Scientist: The target is a DUF636 domain-containing protein from Colletotrichum: MADSITIKAQCLCKEHMFSASLAESALPLRAVCCHCTSCRRVTGSLYSSCAPWPNPSEDLSGLDKYSYSRHTDIFFCGGCSSKLFCRVVSTLGPAVYVVTGALENTPGLVEYSSHMFVGDTVDGGASVWLPPAKRWNGGRGSQELSLESSPASKGLLSASPPAGARASPSATPFHCHCRGVHLSLRSAADLKADPAEVSTTSCINPQSLKFKASADSCDSCRLTFGSDVNAWAFAPLTHIGFDVAGNSSPGLPEFPRSLAALRGAVTATRNRDARLGTLAVYDSSPDVERYFCSRCAANVFYAVRDRDGMVDIAVGLLHHPNGARAEGLLAWSYGKVGWDVDAAGGWREGIVTSVKSLSSEWMTPVREGQHIG

The starting design is a 73-residue minibinder: MGLVEIFEEYPDVQEEFVEETLSLMKSAETEEDLMEIFHMFLMHLDSDDEEFERKLDEFLKSLMEEFRKRMAA

This is the structural model for those sequences.
């Protein structure tokens, strides 16, 4: 039987919508997940996920283009930052790949087939929580990593969750792939001397003095990141600085300390601070602003009006010595995925279930300690 | 000139890449498998060295020609 199905890809703001037909027997689409540093920096996610697009001649001219490498262009909506496609060009001809975050949540549509460049993460990154598939140290066919012999497997085999064993550096740089956005995040350990601020700041775990971080599967996030489960670190604006590790430049203003000041600085048409570089903003709703790199489309911040003085930082941008999950800096909310209702009933449900199930093994047993008393 | 010799002037190019790619060509069952390997490698290549890129193009063409000859035999 020659049944066909229409698959659709779209950006968050719906200015760009694409469809293609393929045989139903060609499902599921096999997505390759890449965990390399460049994929994390160009998306803001802990991984990229892409699958072959059925029409290699798709007209992408309406999208903004970032020359990711000599061989790869990334196509995105310049208005809302949503990544949609990449095109790989060589002497062997072009190919077009769709980012899986752009696809509808149709049951059976996508399956993750492999995890590449897991070795580049140091700590296994998100691959330790994503659906099991072959994990490669580098590209397909490189050294295959197992739960017993890789940085990821050490994290999974531990009787306790892998933690960044010690305090982070005093500041952690974060930047997009093109470096048009290049900032720093000071360690929350600086707040040890200010207990009143620690107790009132919702971003910080008061015991570890790490920034809270969580995985998220909301539709707006998958559409803008291009990946199906994404990660945010919550940070006060007072801990974000321009590209100076823990130091202010004399005579220059600090990074904006309120959401109104941040938006005003980013959108300024006169006397705009050059250190903001390519940082741009999309008004996702009356209460939500999404900040991104206007050149490479990397997600940078999520800002909600009701949480003034703080932003969510896209974890894939963080350059931390503990690895992609930055566990010396971040206190992860293990066993949970935010807004998991958006994944329900479709192909993403299994992805979200895997993240919850595998990361739940990393939870602190506080409830059990309360019983022993 | 053989496939291995294409990169002999590039000590930064890992012998692991060339040997790994040749090994994957021997084990690939279809042209689509081999193209996936190339596309994923190319997506993650961030060099802007023009001489390296010329050698890479030569390598990919030669490798694909060898693969096609093998599949035709």
């Amino acid at each position: 039987m020659a049944d066909s199905i229409t698959i659709k890809a779209q950006c968050l703001c719906k200015e760009h919508m694409f469809s293609a037909s393929l045989a139903e027997s060609a499902l599921p689409l096999r997505a390759v997940c890449c965990h390399c540093t460049s994929c994390r920096r160009v998306t803001g996610s802990l991984y990229s996920s892409c699958a072959p697009w059925p029409n290699p001649s798709e007209d992408l001219s309406g999208l903004d283009k970032y020359s990711y490498s000599r061989h790869t262009d990334i196509f995105f909506c310049g208005g809302c930052s949503s990544k949609l496609f990449c095109r790989v060009v060589s002497t062997l001809g072009p190919a077009v790949y769709v980012v899986t975050g752009a696809l509808e949540n149709t049951p059976g549509l996508v399956e993750y087939s492999s995890h590449m460049f897991v070795g580049d993460t140091v700590d296994g990154g998100a691959s330790v929580w994503l659906p099991p598939a072959k994990r490669w140290n580098g590209g397909r066919g490189s050294q295959e990593l197992s739960l017993e012999s890789s940085p990821a497997s050490k994290g999974l085999l531990s009787a306790s969750p892998p933690a960044g064993a010690r305090a982070s550096p005093s500041a952690t740089p974060f930047h997009c792939h093109c470096r048009g956005v290049h900032l720093s995040l000071r360690s929350a350990a600086d707040l040890k001397a200010d207990p009143a601020e620690v107790s009132t700041t919702s971003c910080i775990n008061p015991q570890s003095l790490k920034f809270k971080a969580s995985a998220d599967s909301c539709d707006s996030c998958r559409l803008t990141f291009g990946s199906d489960v994404n990660a945010w670190a919550f940070a006060p604006l007072t801990h974000i600085g321009f590209d100076v590790a823990g130091n202010s430049s004399p005579g220059l203003p600090e990074f904006p300390r309120s959401l109104a000041a941040l938006r005003g600085a980013v959108t300024a048409t006169r006397n705009r601070d050059a250190r903001l570089g390519t940082l741009a903003v999309y008004d996702s709703s009356p209460d939500v602003e999404r900040y991104f790199c206007s050149r490479c489309a990397a997600n940078v911040f999520y800002a909600v009006r009701d949480r003034d003085g703080m932003v969510d930082i896209a974890v894939g941008l963080l350059h931390h010595p503990n690895g992609a999950r930055a566990e010396g800096l971040l206190a992860w909310s293990y066993g949970k995925v935010g807004w998991d209702v958006d994944a329900a009933g479709g192909w993403r449900e299994g992805i979200v279930t895997s993240v919850k199930s595998l990361s739940s093994e990393w939870m602190t047993p506080v409830r059990e300690g309360q019983h022993i008393g | 000139m053989g496939l291995v010799e294409i990169f002999e002037e590039y000590p930064d190019v890992q012998e692991e890449f060339v040997e790994e790619t040749l090994s994957l060509m021997k084990s690939a069952e279809t042209e689509e498998d081999l193209m996936e390997i190339f596309h994923m490698f190319l997506m993650h290549l961030d060099s802007d060295d023009e001489e390296f890129e010329r050698k890479l193009d030569e390598f990919l063409k030669s490798l694909m020609e060898e693969f096609r000859k093998r599949m035709a035999a």

How does it sit on the target?

Colleague: All the structures and binding outcomes here are computed predictions, not measurements. The binder's third helix lies at the center, with His39, Leu42 and Met43 around the target's Val88. Its second helix meets the target's loop at Arg140 to Ser142, and its fourth reaches the target's Arg70, His71, Thr91 and Leu92.

Scientist: Does Glu15Tyr in the binder compromise binding relative to the start?

Colleague: No, it's a predicted improvement. Glu15, in a loop, has no stable contact, while tyrosine grazes the target's Phe117. The binder's Phe17 also settles against the target's Phe117 and Gly138, though its Glu53 loses a salt bridge to the target's Arg70. Better loop packing may explain the gain. This candidate becomes the best design so far.

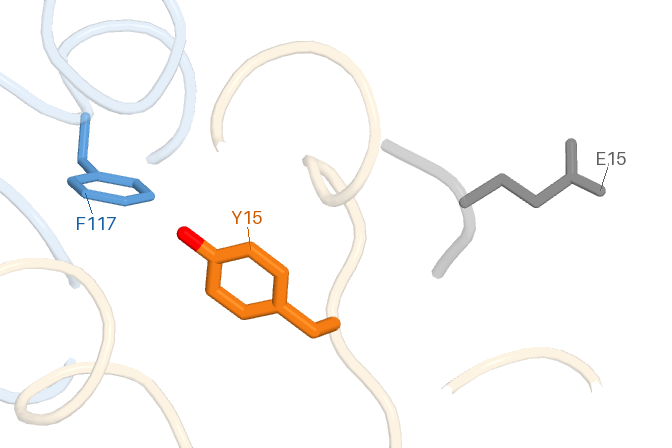
Glu15Tyr beside the target's Phe117, with the old binder overlaid on the new pose, the old side chain gray, the new one orange and the target blue. Only one of the repeated predictions is pictured each time, with dashes for its possible hydrogen bonds; the text follows the consensus of the predictions, so the two can differ.

Scientist: Is the binder worse after Glu53Asn than the best design so far?

Colleague: Yes, it's predicted to bind worse. Both residues at this fourth-helix position rest against the target's Arg70, but only glutamate hydrogen-bonds to the neighboring His71. The shorter, neutral asparagine probably suits this basic patch less well. Glu53 stays.

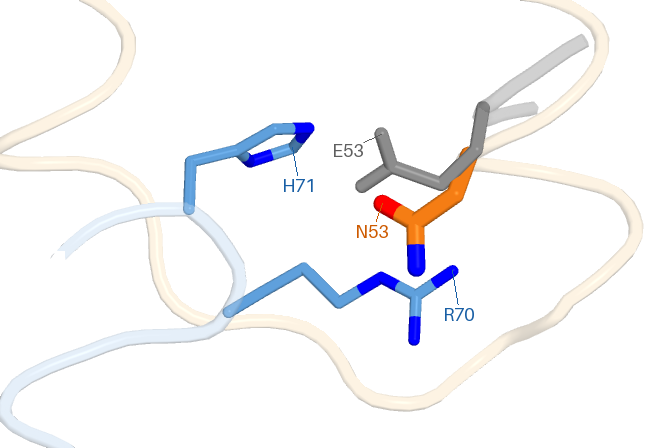
Glu53Asn with the target's Arg70 and His71.

Scientist: Does Ile37Asp reduce the binder's affinity?

Colleague: Yes, predicted affinity decreases. Isoleucine on the third helix only brushes the target's Arg140, whereas aspartate forms a salt bridge with it. However, packing shifts around the binder's Phe17, His39 and Met40. Aspartate is a poor helix former, and that cost may outweigh the new bridge. Ile37 stays.

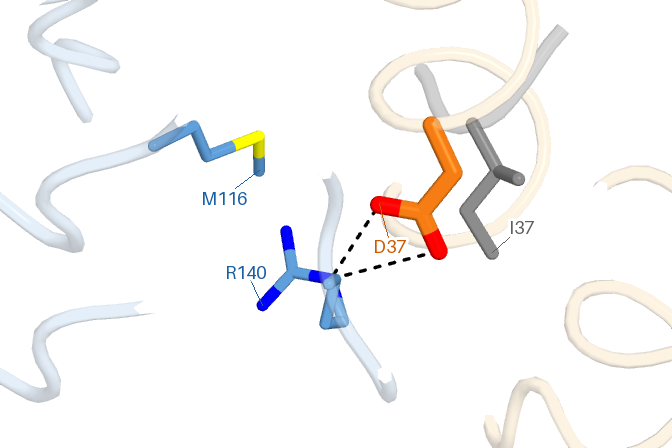
Ile37Asp with the target's Met116 and Arg140.

Scientist: Is the Leu45Asn candidate a poorer binder than the best design so far?

Colleague: Yes, far poorer in the prediction, so it's dropped. This loop leucine lightly touches the target's Ser69 and His71, and asparagine keeps only the touch on His71. That small difference doesn't explain so large a loss.

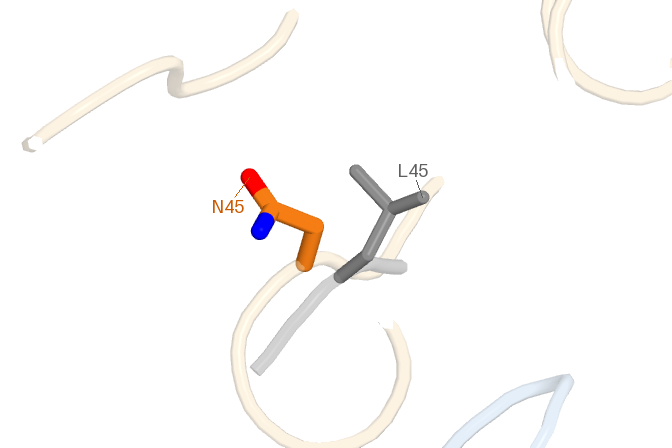
Leu45Asn, with no target residue near enough to be drawn.

Scientist: Does Met40Glu compromise binding?

Colleague: No, modelled binding improves. Methionine on the third helix lies against the target's Val32, Tyr97 and Met116. Glutamate trades that packing for a salt bridge with the target's Arg140. Elsewhere, the binder's Asp57 gains a hydrogen bond to the target's Thr91, while its His39 loses one to Tyr97. Pairing with the arginine seems worth more here than the hydrophobic contact. The replacement is carried forward alongside Glu15Tyr.

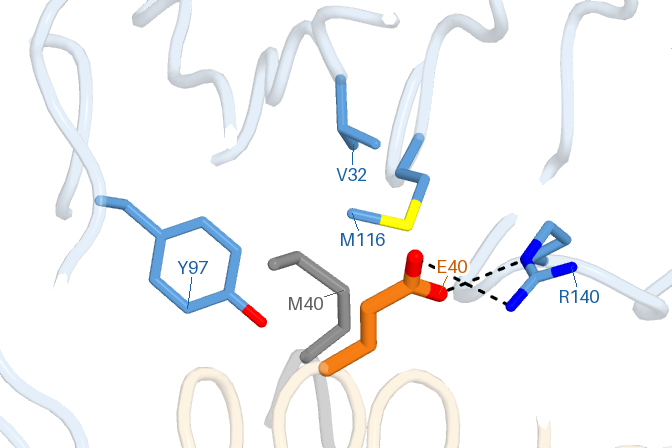
Met40Glu with the target's Val32, Tyr97, Met116 and Arg140.

Scientist: Is that design a worse binder after Glu53Lys?

Colleague: Yes, it's expected to bind far worse. Lysine lies against the target's Arg70 and His71 but, like asparagine, lacks the hydrogen bond to His71. The nearby binder loop also changes its hold, with Asp46 letting go and new backbone bonds forming. A positive charge beside Arg70 plausibly adds to the cost of the missing bond. Glutamate is kept.

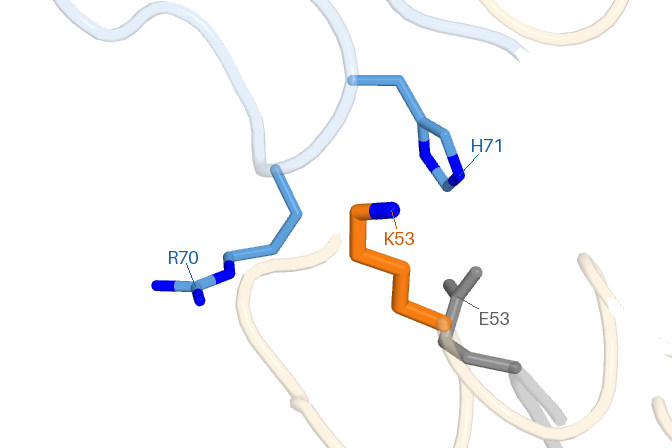
Glu53Lys with the target's Arg70 and His71.

Scientist: Does Asp46Ser lower affinity for the target?

Colleague: Yes, computed affinity falls sharply. This loop aspartate sits against the target's Ser69 and hydrogen-bonds to the backbone of its Arg70. Serine makes no lasting contact, perhaps because it lacks the carboxylate's reach and charge. Bonds gained along the binder's third helix apparently don't compensate, and Asp46 stays.

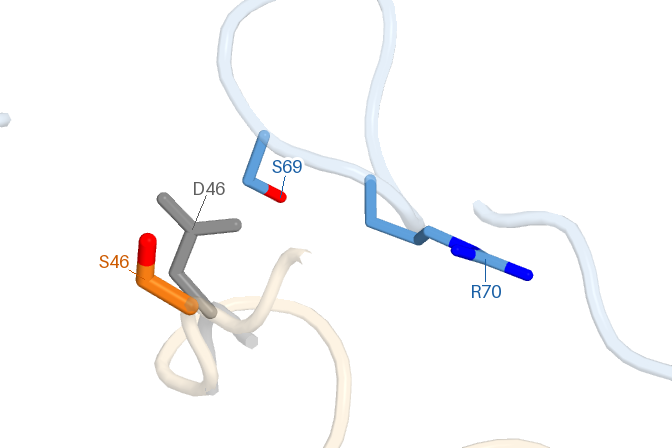
Asp46Ser with the target's Ser69 and Arg70.

Scientist: Is the Asp48Tyr candidate a poorer binder than the best design so far?

Colleague: Yes, it's predicted to be much poorer, and is set aside. The loop aspartate just reaches the target's Arg70. Losing a negative charge there may matter, but the tyrosine's placement is too uncertain to support a structural explanation.

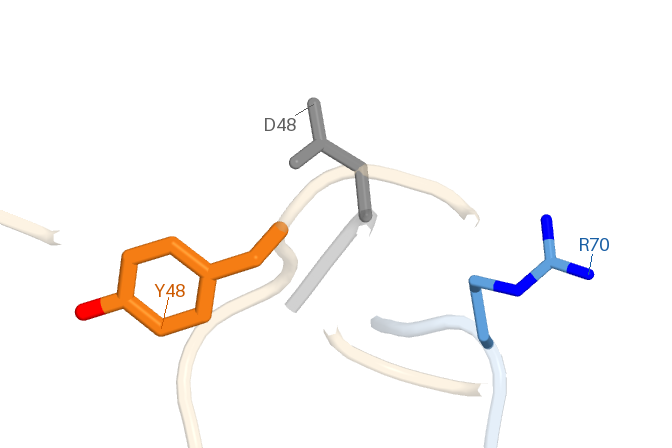
Asp48Tyr with the target's Arg70.

Scientist: Does Glu20Met compromise binding?

Colleague: Yes, severely, according to the prediction. Glutamate on the second helix rests on the target's Gly141 and Ser142, while methionine only skims its Arg140. The binder's Phe17 also loses packing against the target's Phe117, Gly138 and Ser142. An acidic side chain probably fits this polar target loop better than a hydrophobic one. Glu20 remains.

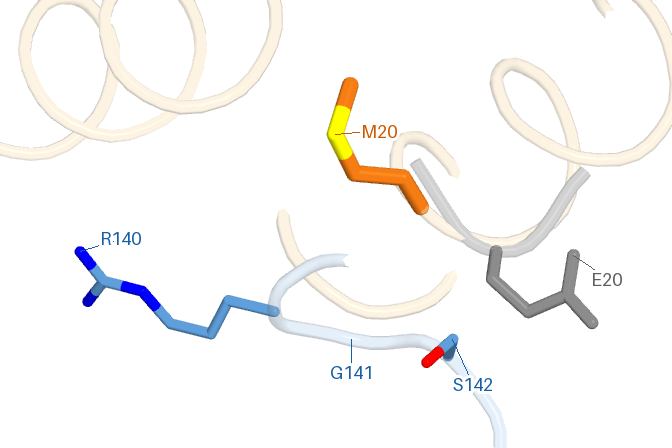
Glu20Met with the target's Arg140, Gly141 and Ser142.

Scientist: Is the binder worse after Leu45Lys?

Colleague: Yes, it's modelled as far worse, so leucine stays. Lysine keeps the same faint contacts with the target's Ser69 and His71, so those don't account for it. Since asparagine also fares badly, leucine's hydrophobic bulk may help shape the binder's own loop.

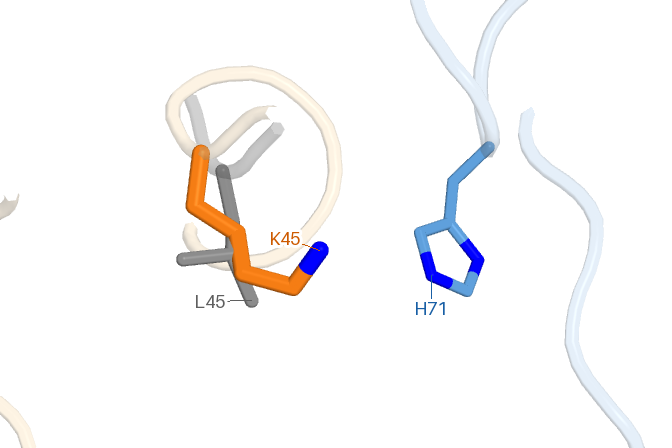
Leu45Lys with the target's His71.

Scientist: Does His39Tyr reduce the binder's affinity?

Colleague: No, predicted affinity seems steady. Histidine on the third helix nestles against the target's Val88, Ala95 and Tyr97 and hydrogen-bonds to the backbone of its Gly93. Tyrosine keeps all that, adding packing on the target's Gly93 and Pro94 and a bond to the Pro94 backbone. The binder's Asp57 loses its bond to the target's Thr91, which may offset the gain. The design keeps histidine.

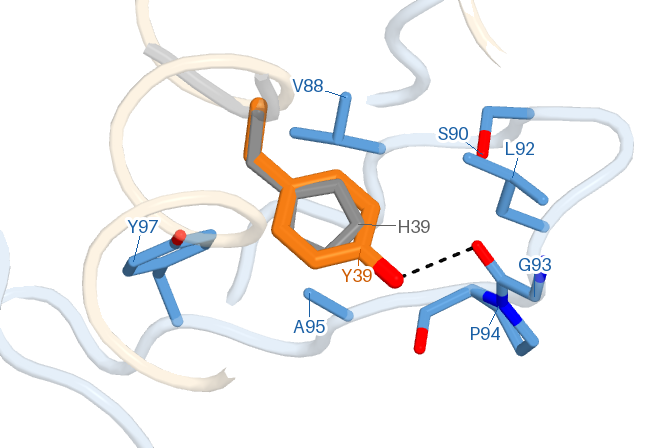
His39Tyr with the target's Val88, Gly93, Pro94, Ala95 and Tyr97.

Scientist: Is the Ser47Tyr candidate a poorer binder than the best design so far?

Colleague: Yes, it's computed to be poorer. The loop serine scarcely meets the target's Arg70, while tyrosine lies against both Arg70 and His71 and hydrogen-bonds to the latter. But the binder's Glu53 loses its own bond to His71, and its Asp57 loses the one to the target's Thr91. Tyrosine may be displacing a better partner. Ser47 stays.

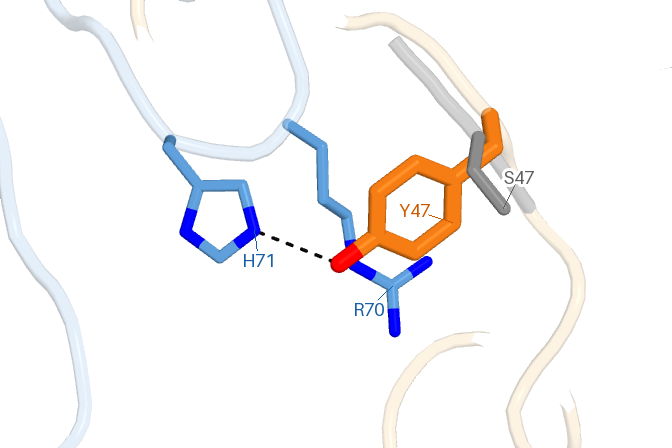
Ser47Tyr with the target's Arg70 and His71.

Scientist: Does Phe17Gly compromise binding?

Colleague: No, the prediction improves. This loop phenylalanine contacts the target's Phe117, Asn137, Gly138 and Ser142, and glycine merely grazes Ser142. However, the binder's Tyr15 now presses against the target's Phe117 and Gly139, and its Glu16 against Gly138. Removing the ring and freeing the backbone may let those neighbors settle in. The binder's Asp46 loses its contacts with the target's Ser69 and Arg70, so those alone may not explain its earlier sensitivity. This candidate becomes the best design so far.

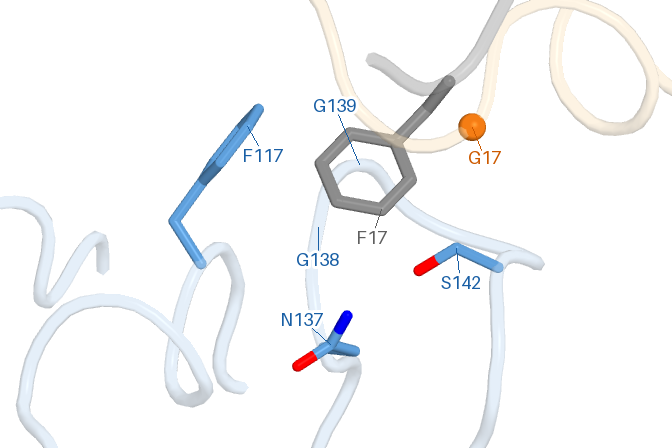
Phe17Gly with the target's Phe117, Asn137, Gly138, Gly139 and Ser142.

Scientist: Is that design a worse binder after Lys61Ile?

Colleague: No, it's expected to bind about the same. Lysine on the fourth helix leans on the target's Leu92, whereas isoleucine only brushes Leu92 and the adjacent Thr91. The binder's third helix gains some packing while its Asp57 loses the bond to Thr91, so the changes may cancel. Lys61 is retained.

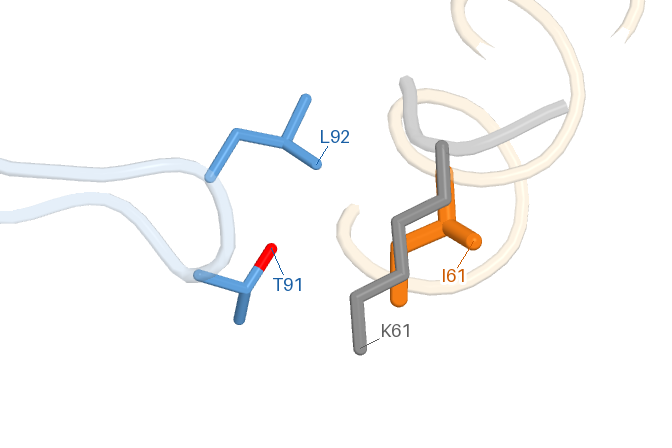
Lys61Ile with the target's Thr91 and Leu92.

Scientist: Which design is best overall?

Colleague: The one carrying Glu15Tyr, Phe17Gly and Met40Glu. It's predicted to bind far better than the start, with a confidently modelled interface. Its sequence is: MGLVEIFEEYPDVQYEGVEETLSLMKSAETEEDLMEIFHEFLMHLDSDDEEFERKLDEFLKSLMEEFRKRMAA

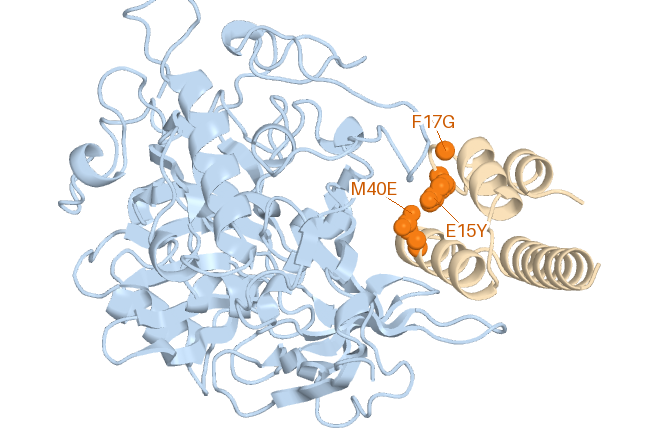
The whole final complex, with the target pale blue, the binder pale orange, and Glu15Tyr, Phe17Gly and Met40Glu as orange spheres.

Scientist: What does this target want from a binder?

Colleague: The predictions favor a largely hydrophobic center flanked by acids. In the center, the binder's Met35 and Phe38 cover the target's Leu92, its Leu42 and Met43 cover Val88, and its His44 meets Phe117, though no replacement tests these. Binder position 39 accepts histidine or tyrosine, and position 61 lysine or isoleucine.

On one flank, they favor binder Glu40 paired with the target's Arg140, Glu20 against the same target loop, and Tyr15 on the target's Phe117, with glycine at binder position 17 apparently making room. On the other, they favor binder Glu53 beside the target's Arg70 and His71, with the binder's loop from Leu45 to Asp48 left intact.

They disfavor losing the binder's acids at 20, 46, 48 or 53, a polar residue at 45, aspartate at 37 and tyrosine at 47. As those last two suggest, a new contact has to be weighed against what it disturbs.